The target was a T9SS type A sorting domain-containing protein from Bacteroidota, and the sequence used may represent just one domain of it.

Target sequence: MSSDTLYITNKTNGPLHAVISDKVTGSNVMTCELQPGPNEIAITALNSGAYMFCLSDDNNDIFYQQKIIRD

The binder was a nanobody (VHH), starting from: QVQLQESGGGLVQAGGSLRLSCAASGGTYIPVMMGWFRQAPGKEREFVAASIALGGSTYYADSVRGRFTISRDNAKNTVYLEMNSLKPEDTAVYYCAALYVRPLGPGGLDVELFWGQGTQVTVSS

Computed backbone of the complex, before any changes:
Amino acid sequence: MSSDTLYITNKTNGPLHAVISDKVTGSNVMTCELQPGPNEIAITALNSGAYMFCLSDDNNDIFYQQKIIRD
Amino acid sequence: QVQLQESGGGLVQAGGSLRLSCAASGGTYIPVMMGWFRQAPGKEREFVAASIALGGSTYYADSVRGRFTISRDNAKNTVYLEMNSLKPEDTAVYYCAALYVRPLGPGGLDVELFWGQGTQVTVSS
Repeated sequence: MSSDTLYITNKTNGPLHAVISDKVTGSNVMTCELQPGPNEIAITALNSGAYMFCLSDDNNDIFYQQKIIRD
Repeated sequence: QVQLQESGGGLVQAGGSLRLSCAASGGTYIPVMMGWFRQAPGKEREFVAASIALGGSTYYADSVRGRFTISRDNAKNTVYLEMNSLKPEDTAVYYCAALYVRPLGPGGLDVELFWGQGTQVTVSS
């Protein structure tokens, strides 16, 4: 889905880690920590292309991933 | 709405074994992580074990590593805790927890943790 901002509500009681990587190169292009509550991640700086959005815990184990397409 | 139902608790002598189960129901999505916490009287709830659906990774608190084994049946949205070599200090109410990620439209996500009602485990000396 094309979007300029990711809106992630962390309804847990601890921080989560978000990573966006380029699907072609595998390089991490953005990282951030998501505190409990609402979080906004602006992705306007990302070039057109395909990306993987990943959420992980403090041990860097990925528990969720989703493809993002920037037009 | 998500509901978690624990079972398998009870009274057991030190050195014995129990198997806990937790079934998740009522959600549109499968949980991305399921696990167990426990709370002894007068103490804070502490982490015991967790299983991540993606990739199958498992985690254990140091106090239970080597004695407890977590496993997961994704078809049933059920997590199990095999507890061996039980000690009196394992006495606690054991709570199942499940983590869900729910898409909420373009670019939106909720990440939410749900808890079961708890099942009592009592280990006598």

The site lay mainly on the target's strands. It included the backbone from Y7 to K11, a hydrophobic surface of I8, L16, F53, F63 and Y64, and a polar, acidic patch of D57, N59 and D61. The nanobody met it with all three CDRs. Numbering is sequential along each chain and follows no antibody scheme. All structures and changes in binding were computed predictions, and none was measured experimentally.

Round 1 made the swap I52G in CDR2, and predicted affinity fell sharply. The isoleucine had rested against target D61 and F63, and with glycine there, the nanobody could not be placed reliably. Removing the side chain probably left a gap and loosened the loop. The starting design remained the template, the running best on which each round was built.

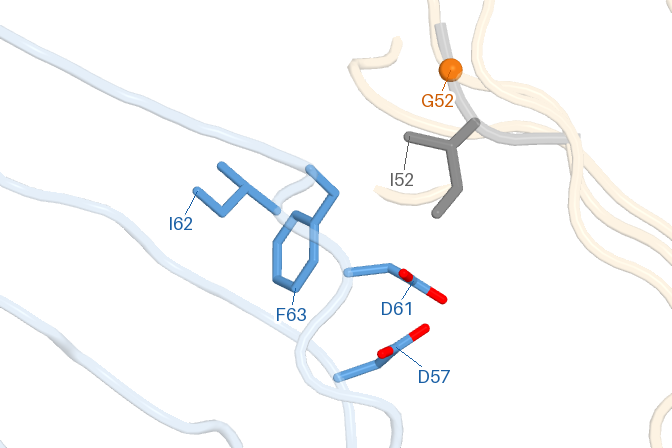
The I52G swap near target D61 and F63, with the old side chain in gray, the new residue in orange and the target's residues in blue. Here and below, any dashes link polar atoms that lie close in one sampled model; a bond that most other predictions lack is treated as absent in the text.

Round 2 paired V101L with R102Q in CDR3, for a steep fall in predicted affinity. Binder V101 had touched target F63 and Y64, while R102 sat near the like charge of target K11. The variant had no dependable pose. Any relief of charge repulsion may have been outweighed by a poorly fitting leucine, but neither swap was tested alone.

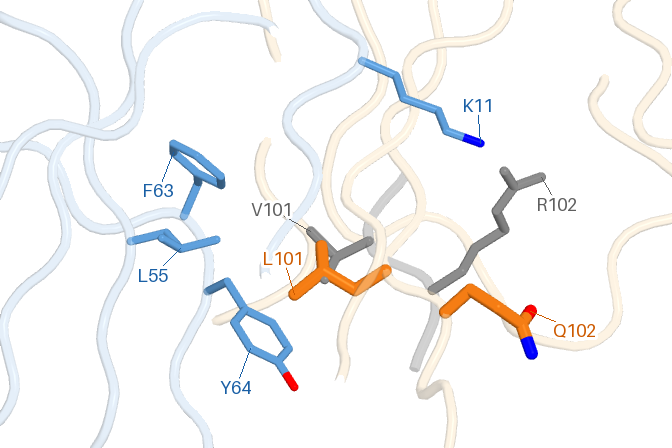
V101L and R102Q, shown with target K11, L55, F63 and Y64.

With L109F in round 3, predicted affinity fell. Both residues at this CDR3 position made backbone hydrogen bonds with target Y7 and T9 and lay against I8, F53 and Y64. Elsewhere, binder V101 lost contact with target F63, suggesting that the larger ring was accommodated by shifting another part of the loop.

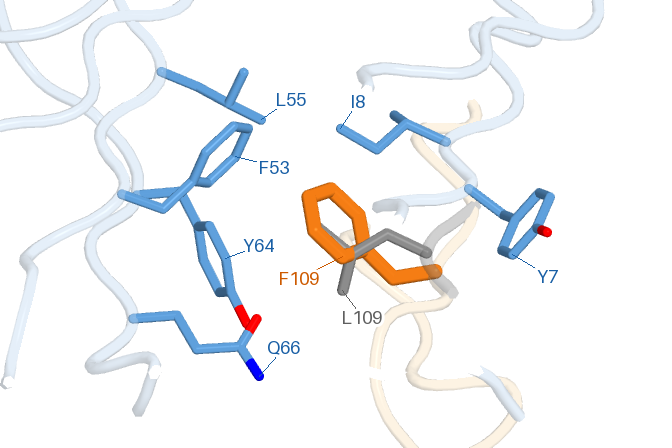
L109F among target Y7, I8, F53 and Y64.

Round 4 combined V111L and L113F in CDR3, and predicted affinity dropped. L111 kept the backbone bonds to target T9 and K11 and reached beyond L16 to N10, L55 and F63. F113 settled against target T12, which the leucine had only grazed, and binder E112 gained a salt bridge to target K11. However, binder V101 came away from target F63, and binder D110 no longer packed against K11. The added contacts apparently did not repay the disturbance to existing ones.

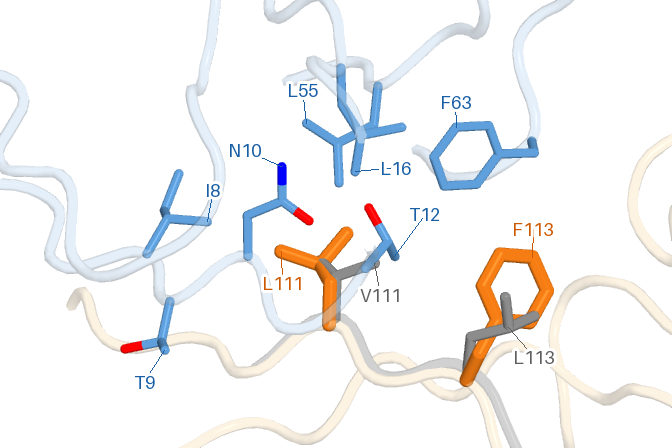
V111L and L113F, with target T9, N10, T12, L16, L55 and F63.

In round 5, the CDR1 swap V32P lowered predicted affinity. Proline still touched target F63, as valine had, but binder L54 and V101 both lost that ring. Its constrained backbone may have altered how the neighbouring loops closed around F63.

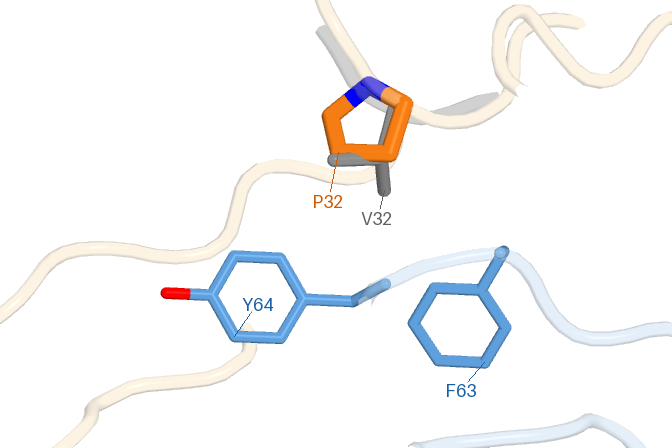
V32P beside target F63 and Y64.

Round 6 tried V32L in CDR1 with Y59N in CDR2, and predicted affinity fell a long way. In the template, V32 met target F63, and Y59 both lay against and hydrogen-bonded to target D61. No convincing complex emerged for the variant. Crowding by leucine and the shorter reach of asparagine were both plausible causes, and they could not be separated.

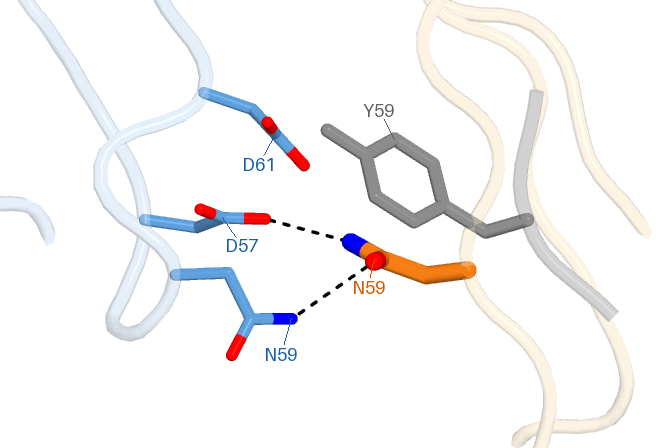
The binder's Y59N swap, with target D57, N59 and D61.

Round 7 introduced I52Y, and predicted affinity rose. Tyrosine kept the isoleucine's contacts with target D61 and F63, extended to D57, and hydrogen-bonded to D57 and N59. A ring tipped with a hydroxyl seemed well suited to this boundary between hydrophobic and polar surface. In CDR3, V111 gained contact with target F63, while L113 formed a backbone bond with target K11 and leaned on T12. Binder M33 and L109 lost target F63 and F53, respectively. The I52Y design became the template.

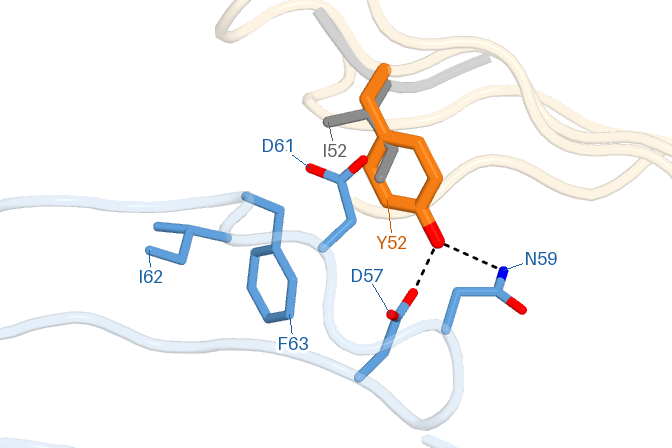
I52Y alongside target D57, N59, D61 and F63.

Y52W, in round 8, sent predicted affinity sharply down. Tryptophan retained target F63 but none of the tyrosine's contacts with D57, N59 or D61. Binder L113 also lost its backbone bond to target K11, although L109 regained target F53. A larger aromatic ring evidently could not stand in for the tyrosine's fit to the polar patch.

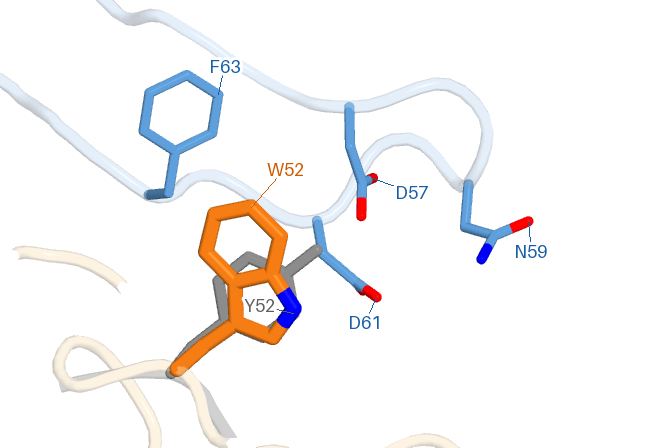
Y52W, with target D57, N59, D61 and F63.

Round 9 tested Y52V, and the fall in predicted affinity was again large. Valine likewise touched only target F63. Binder M33 returned to that ring, but V111 left it, and the backbone bond from binder L113 to target K11 disappeared. With a larger and a smaller residue faring alike, the shared loss of the polar patch looked a likelier cause than size alone.

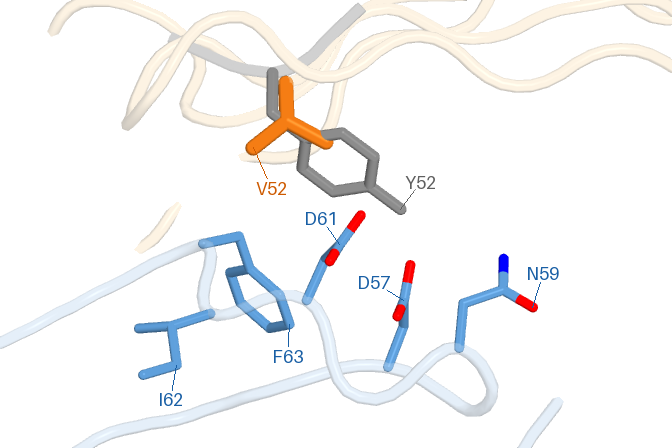
Y52V near target D57, N59, D61 and F63.

Round 10 made the CDR3 swap L99G, and predicted affinity dropped steeply. The leucine had been one of several binder side chains surrounding target F63, and without it the binding mode was uncertain. Glycine probably opened a hole in this cluster, and it may also have made the base of CDR3 too flexible.

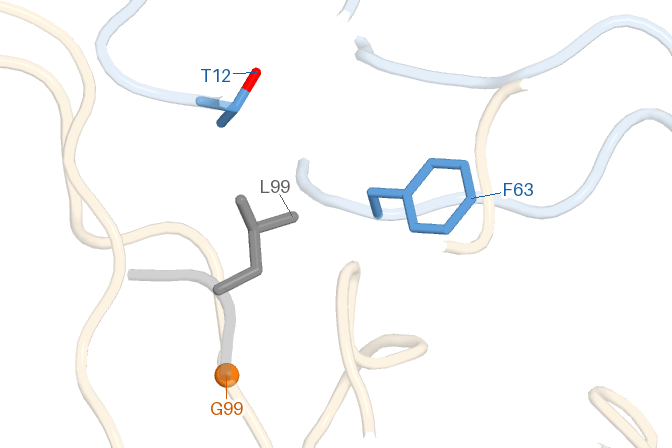
L99G, shown with target T12 and F63.

After E112W in round 11, predicted affinity was far lower. Tryptophan lay against target K11, as the CDR3 glutamate had, but neighbouring binder L113 lost its backbone bond to that lysine. Trading a negative charge for a bulky ring may have cost both electrostatic attraction and backbone alignment.

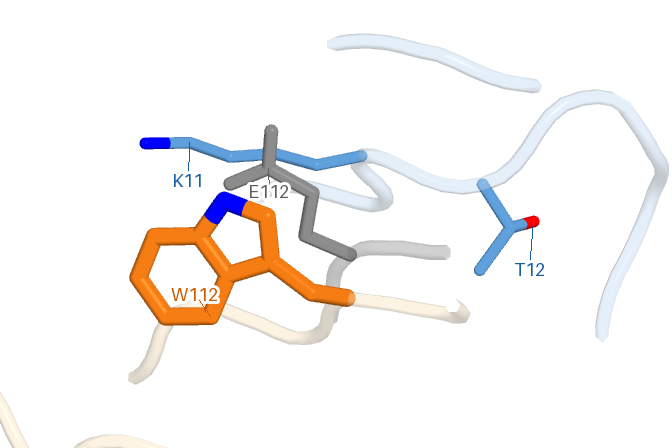
E112W next to target K11 and T12.

Round 12 coupled E112W with L113Q, and predicted affinity again fell heavily. The template's E112 had touched target K11, and its L113 had bonded to the K11 backbone and rested on T12. The variant gave no trustworthy pose for comparison. Since E112W had been damaging alone, the result showed only that glutamine did not rescue it.

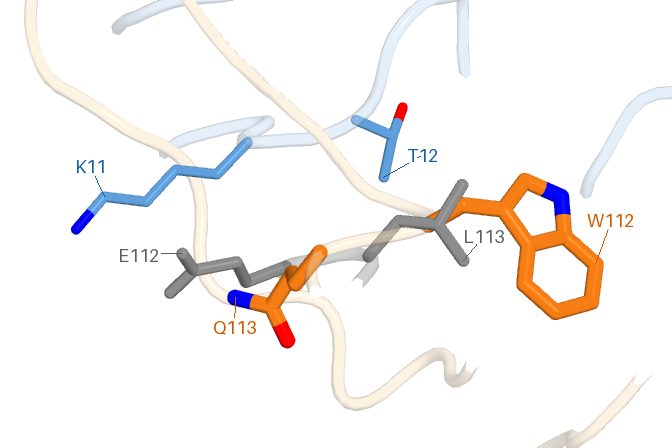
E112W and L113Q near target K11 and T12, with the variant superimposed on the earlier design's pose.

Round 13 brought Y52I and A53V together in CDR2, and predicted affinity declined. Isoleucine kept target D61 and F63 but gave up the hydrogen bonds to D57 and N59. As in round 9, binder M33 replaced V111 against target F63, and binder L113 lost its backbone bond. Neither residue at binder position 53 made steady contact with the target. Undoing round 7 could account for the decline, though an indirect effect of A53V remained possible.

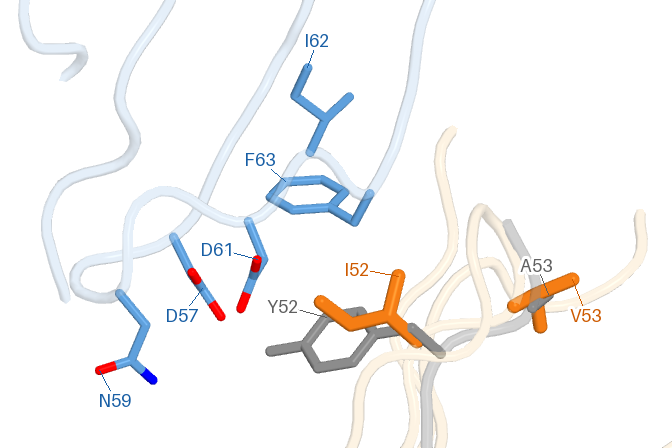
Y52I and A53V, with target D57, N59, D61 and F63.

In round 14, V111L alone produced a large fall in predicted affinity. The valine had paired its backbone with target T9 and K11 while its side chain met L16 and F63. The leucine variant could not be positioned with confidence. A compact, beta-branched residue favors strand geometry and probably fitted this space better. Leucine had been accommodated in round 4, on a different template and alongside L113F, but that design had also lost ground.

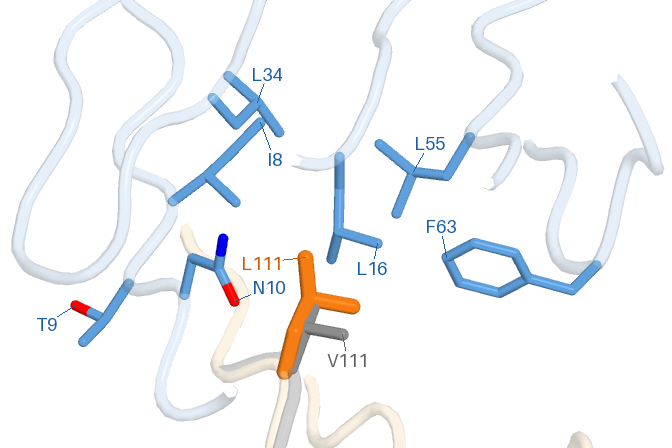
V111L among target I8, T9, L16, L55 and F63.

Round 15 made the CDR3 swap D110E, which raised predicted affinity. Glutamate preserved the salt bridge and packing with target K11, and it lay against T9 where aspartate had made a hydrogen bond. Binder R102 was also no longer close to target K11. The extra methylene may have allowed a more comfortable charge pairing, with less repulsion nearby. The template now carried I52Y and D110E.

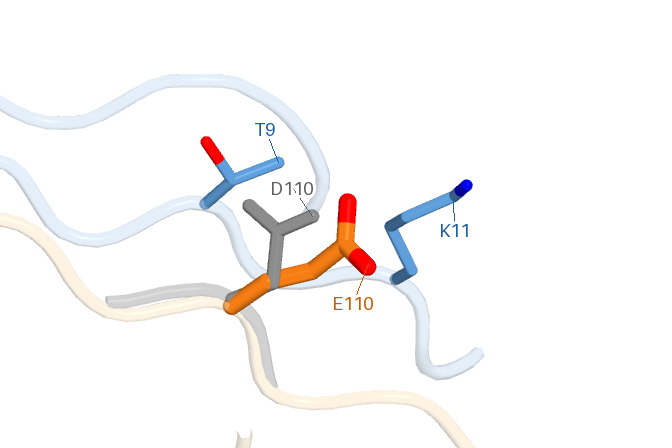
D110E beside target T9 and K11.

Round 16 joined Y59R in CDR2 with L109G in CDR3, and predicted affinity went up. Arginine replaced the tyrosine's hydrogen bond to target D61 with a salt bridge and touched target N59, bringing a complementary charge to the acidic patch. Glycine kept the backbone bonds to target Y7 and T9 but surrendered the leucine's contacts with I8 and Y64. Binder L104 now lay against target I8 and F53, and binder G107 lost its backbone bond to target Y7, suggesting that CDR3 had rearranged to fill the vacated space. Binder Y52 also drew away from target D57 and hydrogen-bonded to D61. Neither swap could be credited separately, and both entered the template.

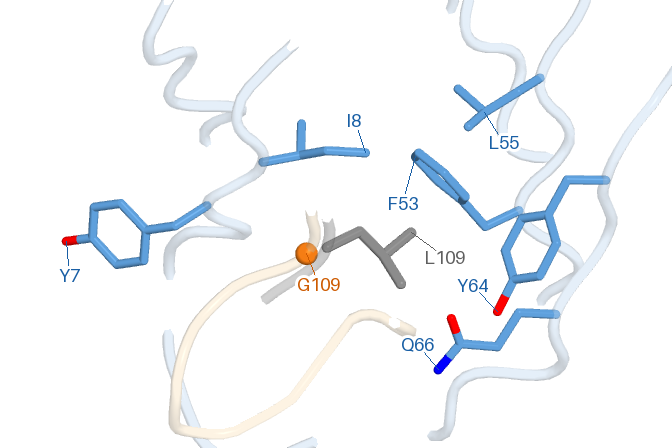
L109G, with target Y7, I8, F53 and Y64.

Round 17 applied Y52I to this template, and predicted affinity stayed about level. Isoleucine lost the hydrogen bond to target D61 but still touched D61 and F63, and binder M33 again took over from V111 at that ring. The tyrosine's earlier advantage therefore seemed to depend on its surroundings, perhaps mattering less once binder R59 engaged the acidic patch. The template kept Y52.

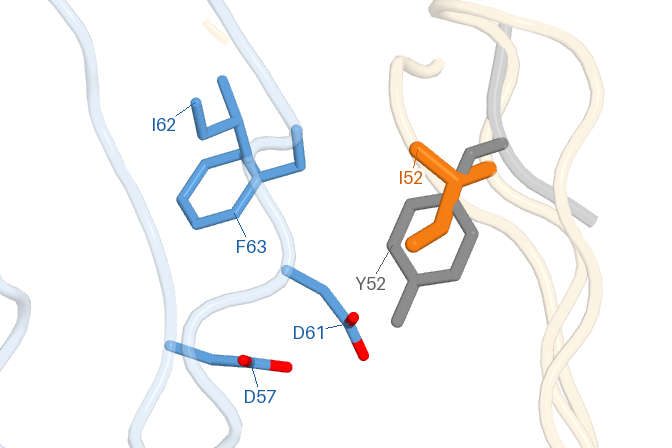
Y52I near target D57, D61, I62 and F63.

Round 18 tried P103T in CDR3, and predicted affinity fell sharply. Proline and threonine each only brushed target Y64 and Q66, so the contacts did not explain the result. One possibility was that proline held the loop in a shape that presented neighbouring L104 to the target.

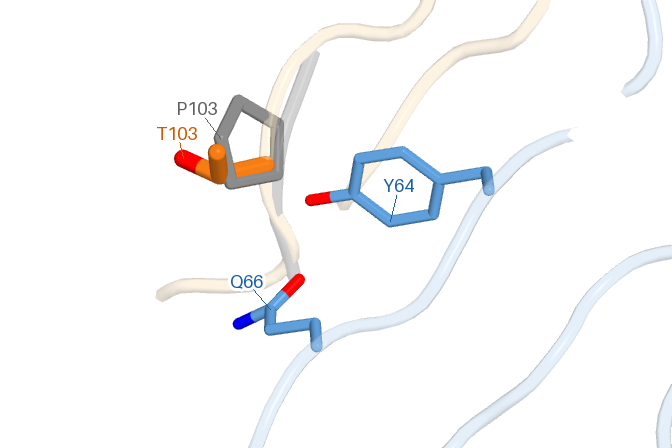
P103T beside target Y64 and Q66.

The best design overall came from round 16 and carried I52Y, Y59R, L109G and D110E. Its predicted affinity was far above that of the starting nanobody, and its interface was modelled with confidence.

Final sequence: QVQLQESGGGLVQAGGSLRLSCAASGGTYIPVMMGWFRQAPGKEREFVAASYALGGSTRYADSVRGRFTISRDNAKNTVYLEMNSLKPEDTAVYYCAALYVRPLGPGGGEVELFWGQGTQVTVSS

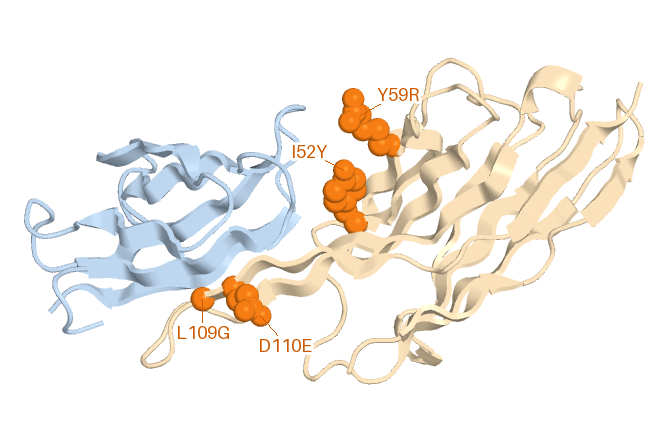
The whole final complex, with the target in pale blue, the binder in pale orange and the side chains that differ from the start as orange spheres.

Taken together, the predictions favored a binder whose CDR3 backbone paired with target Y7, T9 and K11 through positions 109 and 111. Valine was preferred to leucine at 111, flanked by acidic residues facing target K11, with glutamate ahead of aspartate at 110. Position 109 could do without a side chain in the design that also carried R59, where binder L104 covered target I8 and F53.

They also favored a close hydrophobic fit around target F63, supplied by binder V32, L54, L99, V101 and V111. Binder position 52 did best when it reached both F63 and the acidic patch, as tyrosine did, with isoleucine about equal in the final setting. Arginine at binder position 59, tested only together with L109G, gave target D61 a charged partner.

The changes to avoid, on these predictions, were glycine at binder position 52 or 99, valine or tryptophan at 52, proline at 32, added bulk at 109, 111 or 112, and threonine in place of P103. Leucine at 32 or 101 was also suspect, although each was tried only as part of a pair.